# A minibinder against an enterococcal GyrI-like protein

The target was a GyrI-like small molecule binding domain-containing protein from Enterococcus.

Target sequence: MTFRQIEEVPEAVCTVHRGAYAEFPKAYVAVIQFVENNGYRIKGPFCESYIDGIWNKESEEEWLTEIQLPVEKISG

Starting minibinder: SSERSRRLGREAYAQQMDLVRALRESRYAVLRKHADEIEEITERGLEAMERSDEDPYEAMLRAWLRVLAILRRN

Here is the predicted structure of the unmutated complex.
């Protein structure tokens, strides 16, 4: 018998995007394709963490954003 | 420049349409349900890029921010 706190188990598919925000959709497509290919249940909305941006980097090419999709692996 | 802005806007539009396709083809209903609305927002962004009173890149960035709001709702 196992105990779990379903909504408090952290698991997410993540990717880091370097560059301008106009290219963000590419990172979202990559995350979607990964979850499609790997048998996950989606547990929440997309999230973003802005690591580097206009406040600390002058060049958009140096901006870093992490895109996160909360998931649960579907296992038998 | 305005040439750079147009180039960036066109690239953003193309990538948003790739996202629409990925959502529409998803096996997850929670993702598929957003495809039509996100496509509509993206096409309005294209129309905004073509108006003379808007910067093309900013028009597509505003469209992207509306798309993000939808994706964050789940």
């Amino acid at each position: 018998m196992t105990f779990r706190q379903i909504e408090e188990v952290p698991e997410a598919v993540c990717t880091v995007h370097r560059g301008a925000y106009a290219e963000f959709p590419k990172a979202y497509v990559a995350v979607i394709q990964f979850v499609e290919n790997n048998g996950y249940r989606i547990k929440g909305p997309f999230c973003e963490s802005y690591i580097d941006g206009i406040w600390n980097k002058e060049s958009e090419e140096e901006w870093l954003t992490e895109i996160q999709l909360p998931v649960e692996k579907i296992s038998g | 420049s305005s040439e750079r802005s147009r180039r960036l806007g066109r690239e953003a539009y193309a990538q948003q349409m790739d996202l629409v396709r990925a959502l529409r083809e998803s096996r997850y209903a929670v993702l598929r349900k957003h495809a039509d609305e996100i496509e509509e927002i993206t096409e309005r962004g294209l129309e905004a890029m073509e108006r003379s009173d808007e910067d093309p890149y900013e028009a597509m960035l505003r469209a992207w921010l509306r798309v993000l709001a939808i994706l964050r709702r789940n």

All structures and outcomes here were computed, and remain plausible predictions untested by experiment.

The 74-residue binder engaged the target with three helices and a loop. Its first helix laid Q15, L19 and L23 along the target's E23–I32 stretch. In the loop, S26 and R27 hydrogen-bonded to target E36, while L31 of the second helix rested against target I32 and I42. The third helix set W64, L68 and L71 against an aromatic patch of target F24, Y28 and F46, and paired R72 with target E48. This design was the first reference, the running best against which mutations were judged.

## 1. V30S

V30S left the modelled interaction about the same. Valine and serine at this second-helix position both only grazed target I42, so little was probably at stake. A backbone hydrogen bond appeared between binder L71 and target F46 without evident benefit, and the reference stood.

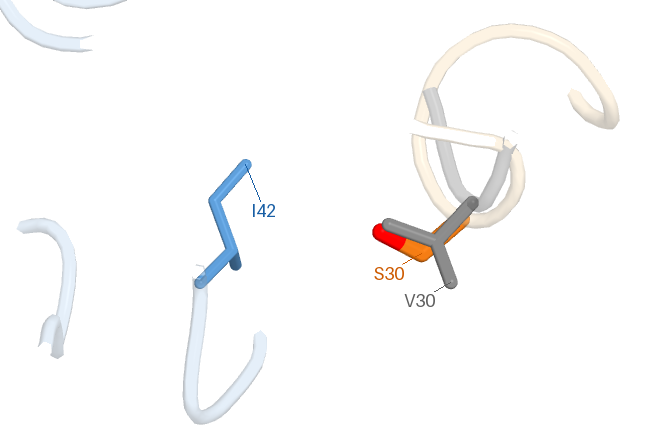
Binder V30S beside target I42, with the old side chain gray, the new one orange and the target blue. The close-ups each come from a single predicted structure, whose polar contacts are dashed; only those that persist from model to model count as bonds in the text.

## 2. R4H/L61F/R72P

R4H/L61F/R72P made the modelled interaction much weaker, and the binder could not be placed reliably. Binder R4 and L61 had made only marginal contacts, whereas R72 had formed a salt bridge with target E48. Proline removes that charge and disrupts helices, making it a likely but unproven cause.

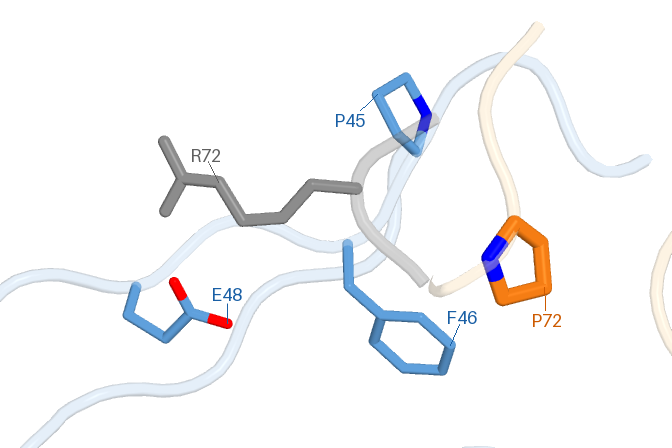
Binder R72P, laid onto the earlier pose, near target P45, F46 and E48.

## 3. Y28H/L68M

With Y28H/L68M, the modelled interaction grew stronger. In the binder's loop, histidine kept tyrosine's hydrogen bond to the target Y40 backbone and its packing on I42, but exchanged a bond to target V35 for one to E36. On the third helix, flexible methionine reached target F24 and E48, where leucine had met target Y28. Binder L71 also gained the backbone bond to target F46. Either mutation could have supplied the benefit, and both entered the reference.

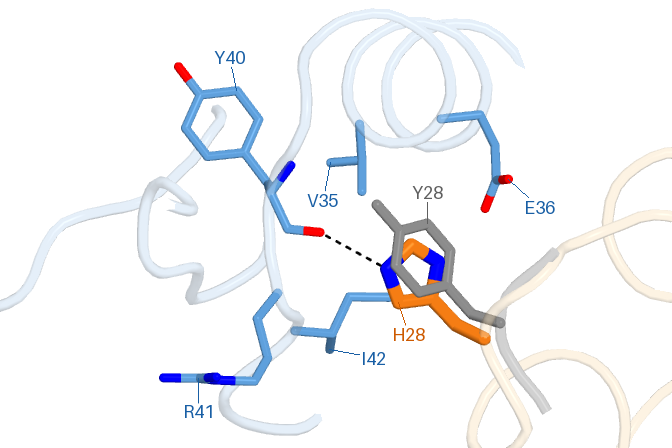
Binder Y28H among target V35, E36, Y40 and I42.

## 4. Q16I/R72Y

Q16I/R72Y greatly weakened the predicted interaction. Binder position 16 only brushed target P25 with either residue. Y72 lay against target F46 and E48 and hydrogen-bonded to the latter, but the salt bridge was gone, as was binder M68's contact with E48. A neutral hydrogen bond may have been a poor substitute for charge pairing.

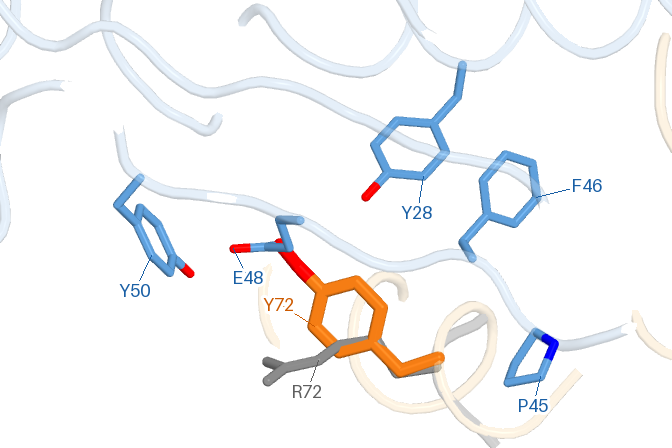
Binder R72Y near target Y28, F46, E48 and Y50.

## 5. Q15H/V30M/R72Y

The modelled interaction was weaker with Q15H/V30M/R72Y. Binder H15 added contact with target E23, and M30 with target G44. Y72 hydrogen-bonded to target Y28 and E48 and lay along F46–E48. The extra contacts may have failed to repay the lost salt bridge, although the three effects were not separated.

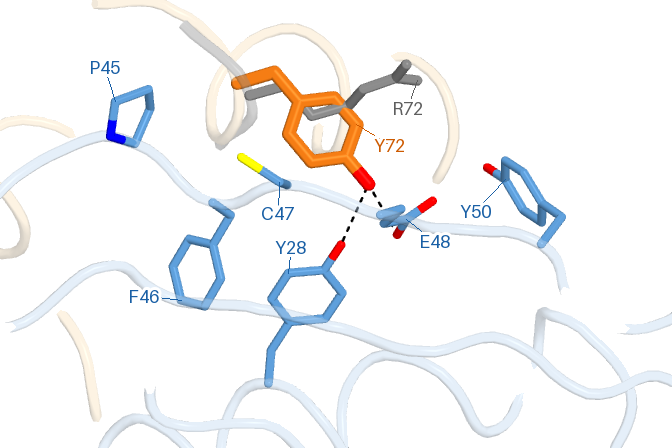
Binder R72Y with target Y28, F46, C47 and E48.

## 6. L31Y/L71Q

L31Y/L71Q sharply weakened the modelled interaction, leaving no trustworthy pose. Both binder leucines had covered nonpolar surface, L31 on target I32 and I42, and L71 on target Y28 and F46. A bulky phenol at the first site or a polar amide at the second could have spoiled that fit.

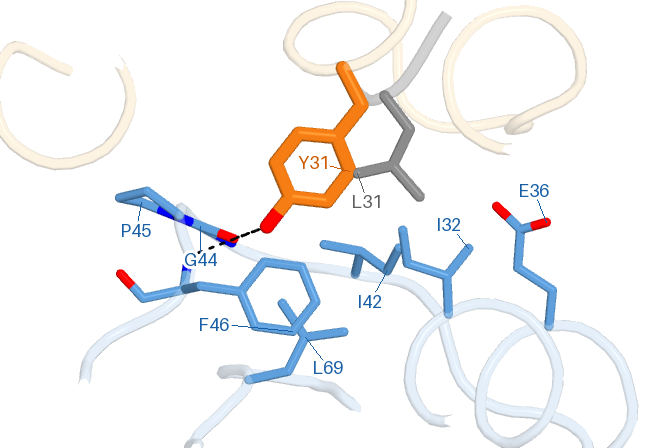
Binder L31Y among target I32, E36, I42 and F46.

## 7. Q15L

Q15L strengthened the modelled interaction and joined the reference. On the first helix, glutamine had leaned on target P25 and K26; leucine kept both and also touched E23. It probably suited the proline ring and the hydrocarbon stems of the charged residues, without the cost of stripping water from an amide.

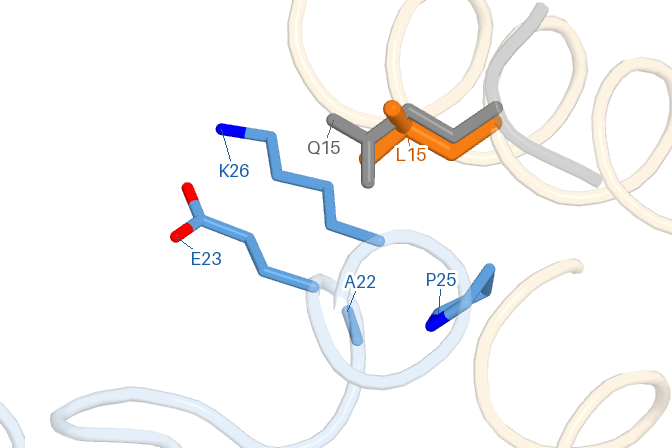
Binder Q15L beside target A22, E23, P25 and K26.

## 8. L31F/R72I/N74S

L31F/R72I/N74S gave a weaker predicted interaction. Binder F31 retained target I32 and I42 and added F46, while terminal position 74 stayed peripheral. Short, uncharged I72 lost the salt bridge to target E48 and made only glancing contacts, a plausible source of the decline, though the larger ring at 31 may have contributed.

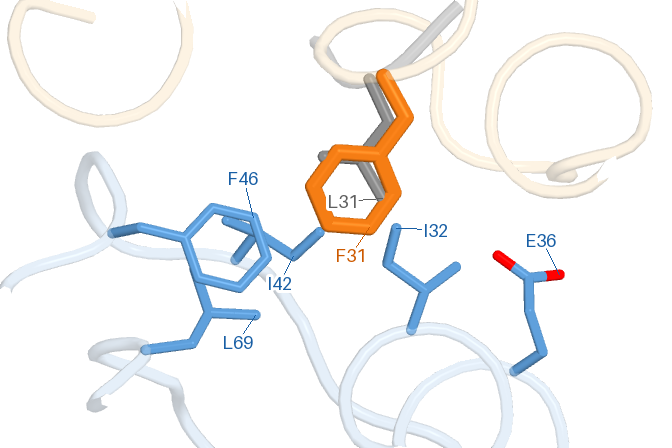
Binder L31F among target I32, I42, F46 and L69.

## 9. R27L

R27L alone made the modelled interaction far weaker, with no dependable placement of the binder. In the reference, this loop arginine had bonded to target E36 through its backbone, which leucine could also offer, so that contact did not explain the loss. A positive charge near the glutamate, or an effect on loop shape, may have mattered.

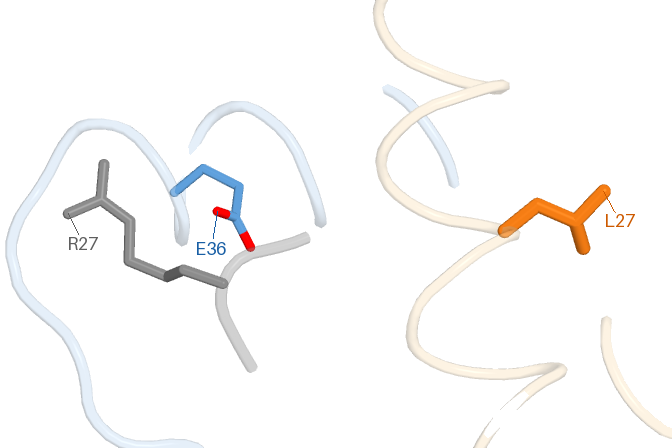
Binder R27L, superimposed on the earlier pose, beside target E36.

## 10. V30S

On the updated reference, V30S produced no appreciable change in the predicted interaction and was not kept. Binder V30 had by now settled against target I42, which serine scarcely reached, suggesting that this contact contributed little.

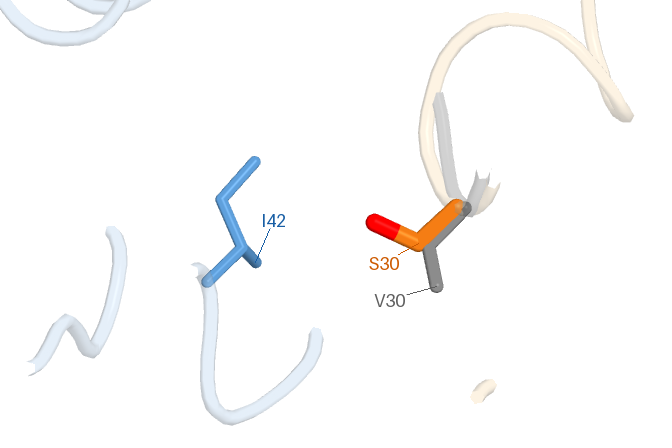
Binder V30S next to target I42.

## 11. L19E/M68F/N74D

The modelled interaction became much weaker with L19E/M68F/N74D, and no convincing pose emerged. Glutamate put a charge where binder L19 had covered target V29, probably a costly burial. A rigid ring also replaced binder M68 beside target F24 and E48, and the binder's terminus gained an acidic side chain, so the cause remained uncertain.

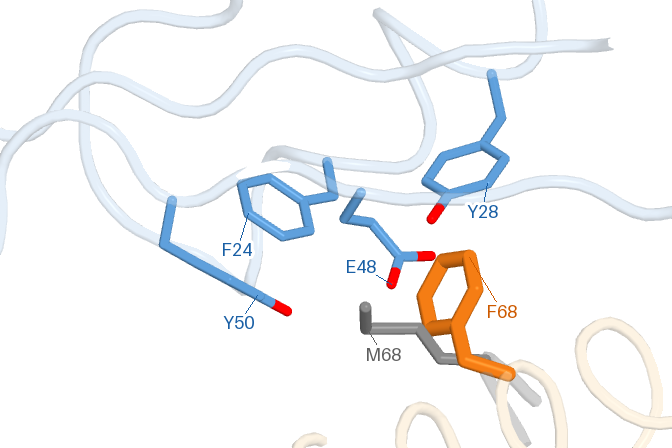
Binder M68F, laid onto the earlier pose, near target F24, Y28, E48 and Y50.

## 12. V30S/M60A/L65G

V30S/M60A/L65G made the modelled interaction stronger and became the reference. Binder S30 again loosened contact with target I42, while third-helix positions 60 and 65 had no persistent target contact before or after. The contacts did not explain the gain. Since V30S alone had been neutral, the smaller residues at 60 and 65 may have altered how the helices settled.

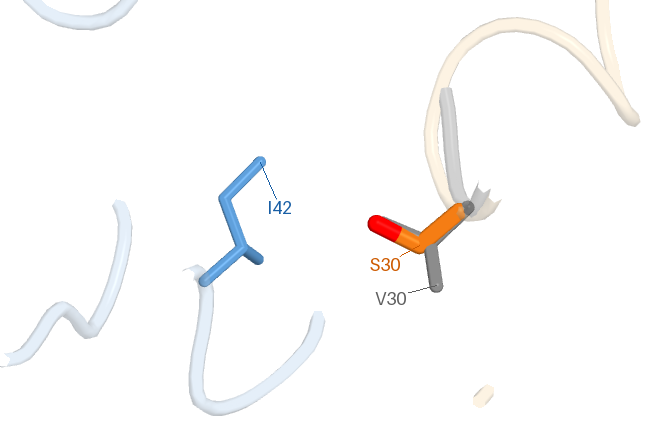
Binder V30S and the neighbouring target I42.

## 13. L15F/L19F/L71R

L15F/L19F/L71R weakened the predicted interaction severely. Binder F15 kept leucine's partners, and F19 extended from target V29 to Y28 and I32. R71, however, gave up leucine's packing on target Y28 and F46 and its backbone bond, while binder L23 and M68 lost target I32 and F24, respectively. A charge facing the aromatic patch was a likely liability.

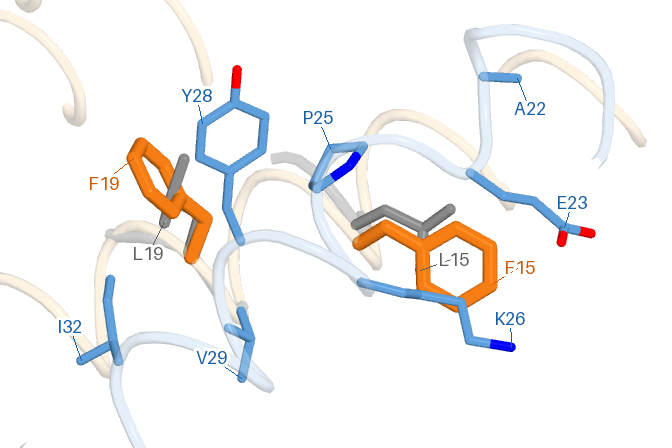
Binder L15F and L19F along target E23, P25, K26, Y28, V29 and I32.

## 14. L19F/R27K

After L19F/R27K, the modelled interaction was essentially unchanged, and the reference stood. Binder F19 again reached target Y28 and I32 as L23 lost I32, perhaps an even exchange; binder L71 also lost its backbone bond. K27 kept the backbone-mediated bonds with target E36, though not the salt bridge. Its tolerance, unlike leucine's, suggested a preference for a long, cationic side chain.

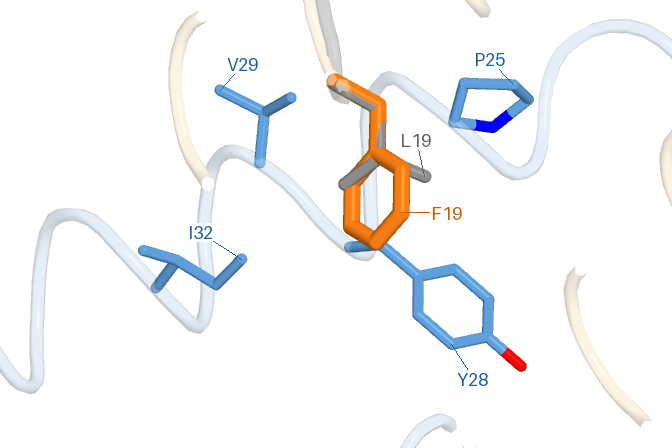
Binder L19F near target P25, Y28, V29 and I32.

## 15. L31R

L31R weakened the modelled interaction. Arginine retained target I42 and hydrogen-bonded to the G44 backbone, but lost target I32, as did binder A22. Binder H28 gained hydrogen bonds while losing contact with target V35. The new polar contacts apparently could not replace nonpolar cover over the target's isoleucine pair.

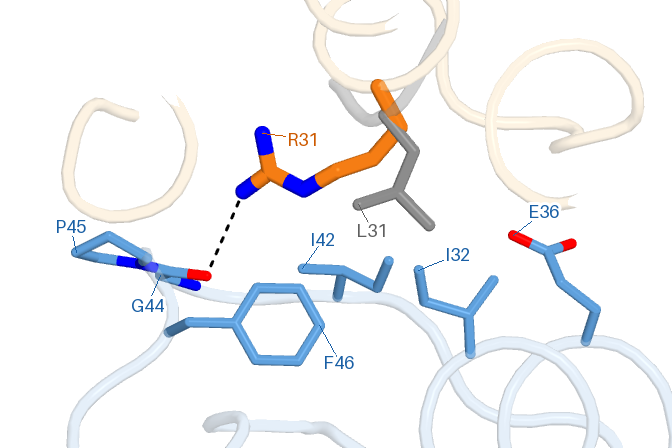
Binder L31R among target I32, I42, G44 and F46.

## 16. L15Q/L61K

L15Q/L61K led to a much weaker predicted interaction. Binder Q15 still touched target E23, P25 and K26, but reversed an earlier gain. K61 traded leucine's packing on target Y21 and A22 for a salt bridge to target E60, which also bonded to binder Y57. Losing nonpolar character at both sites probably outweighed the additions.

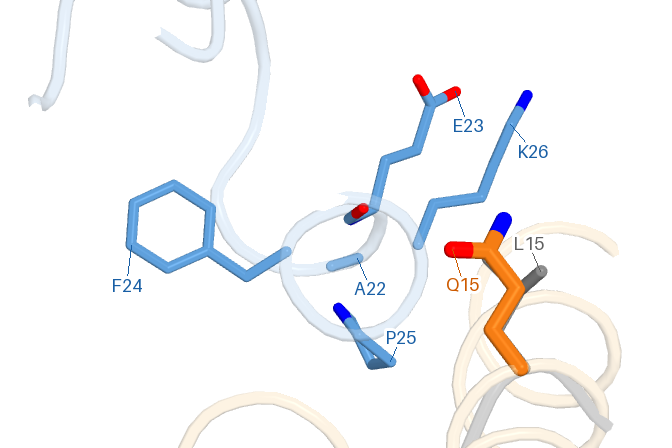
Binder L15Q beside target E23, P25 and K26.

## 17. L31F/Y57Q

With L31F/Y57Q, the modelled interaction got weaker. Binder F31 added target F46 and L69, but binder A22 lost target I32, hinting at crowding. On the third helix, Q57 gave up tyrosine's contact with target A22. Either change could have been responsible.

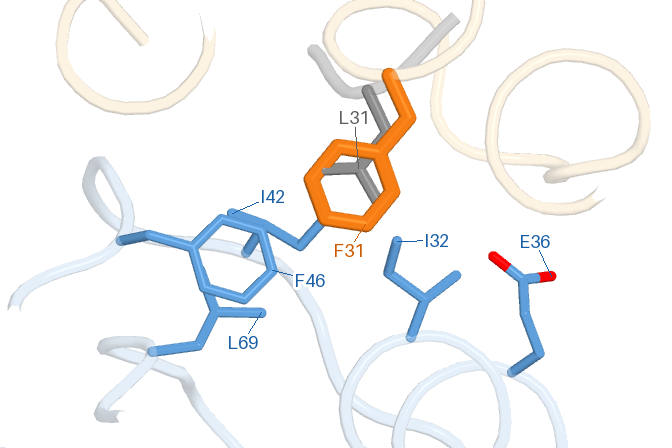
Binder L31F with target I32, I42, F46 and L69.

## 18. L71M

L71M held the predicted interaction about level and was not adopted. Methionine covered target Y28 and F46 as leucine had, without the backbone bond to F46. Nonpolar packing therefore seemed to matter more here than that bond.

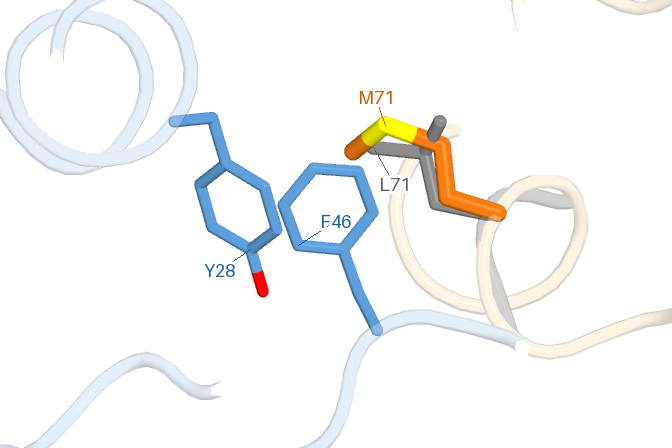
Binder L71M against target Y28 and F46.

## The final design and what the target favors

Design 12 was the best overall. It carried Q15L/Y28H/V30S/M60A/L65G/L68M, and its modelled interaction was much stronger than the starting design's, with a confidently predicted interface.

Final sequence: SSERSRRLGREAYALQMDLVRALRESRHASLRKHADEIEEITERGLEAMERSDEDPYEAALRAWGRVMAILRRN

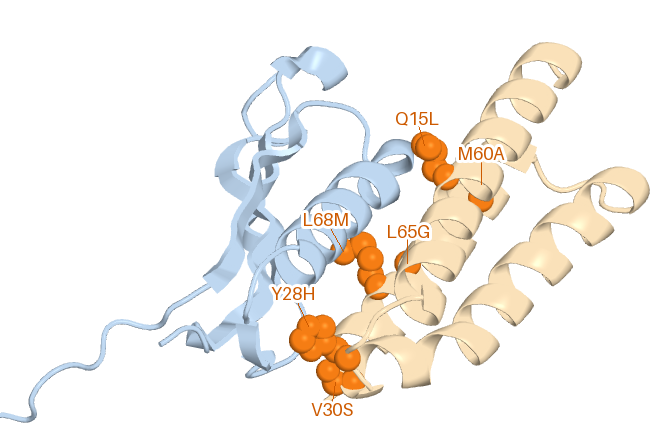
The final complex, with the target pale blue, the binder pale orange and side chains changed from the start as orange spheres.

The predictions favored a largely nonpolar binding face. Binder L15 on target E23, P25 and K26 was the only gain isolated to one mutation. Binder L19, A22 and L23 covered target V29 and I32, and leucine at 31 fitted target I32 and I42. Binder Y57 and L61 met target A22, while W64, M68 and L71 covered the aromatic patch. Methionine was tolerated at 71, as was phenylalanine at 19 alongside R27K.

Around this face, the predictions favored positive binder residues near target glutamates: arginine or lysine at 27 by E36, and arginine at 72 by E48, although R72 was only replaced in combinations. Binder H28 and M68 were favored as a pair, and position 30 accepted valine or serine.

The changes to avoid, on these predictions, were leucine at binder position 27 and arginine at 31. Combined mutations also cautioned against aromatic rings at 31, charged or polar residues at 19, 61 and 71, and loss of R72. Extra contacts alone were no guarantee of a stronger modelled interaction.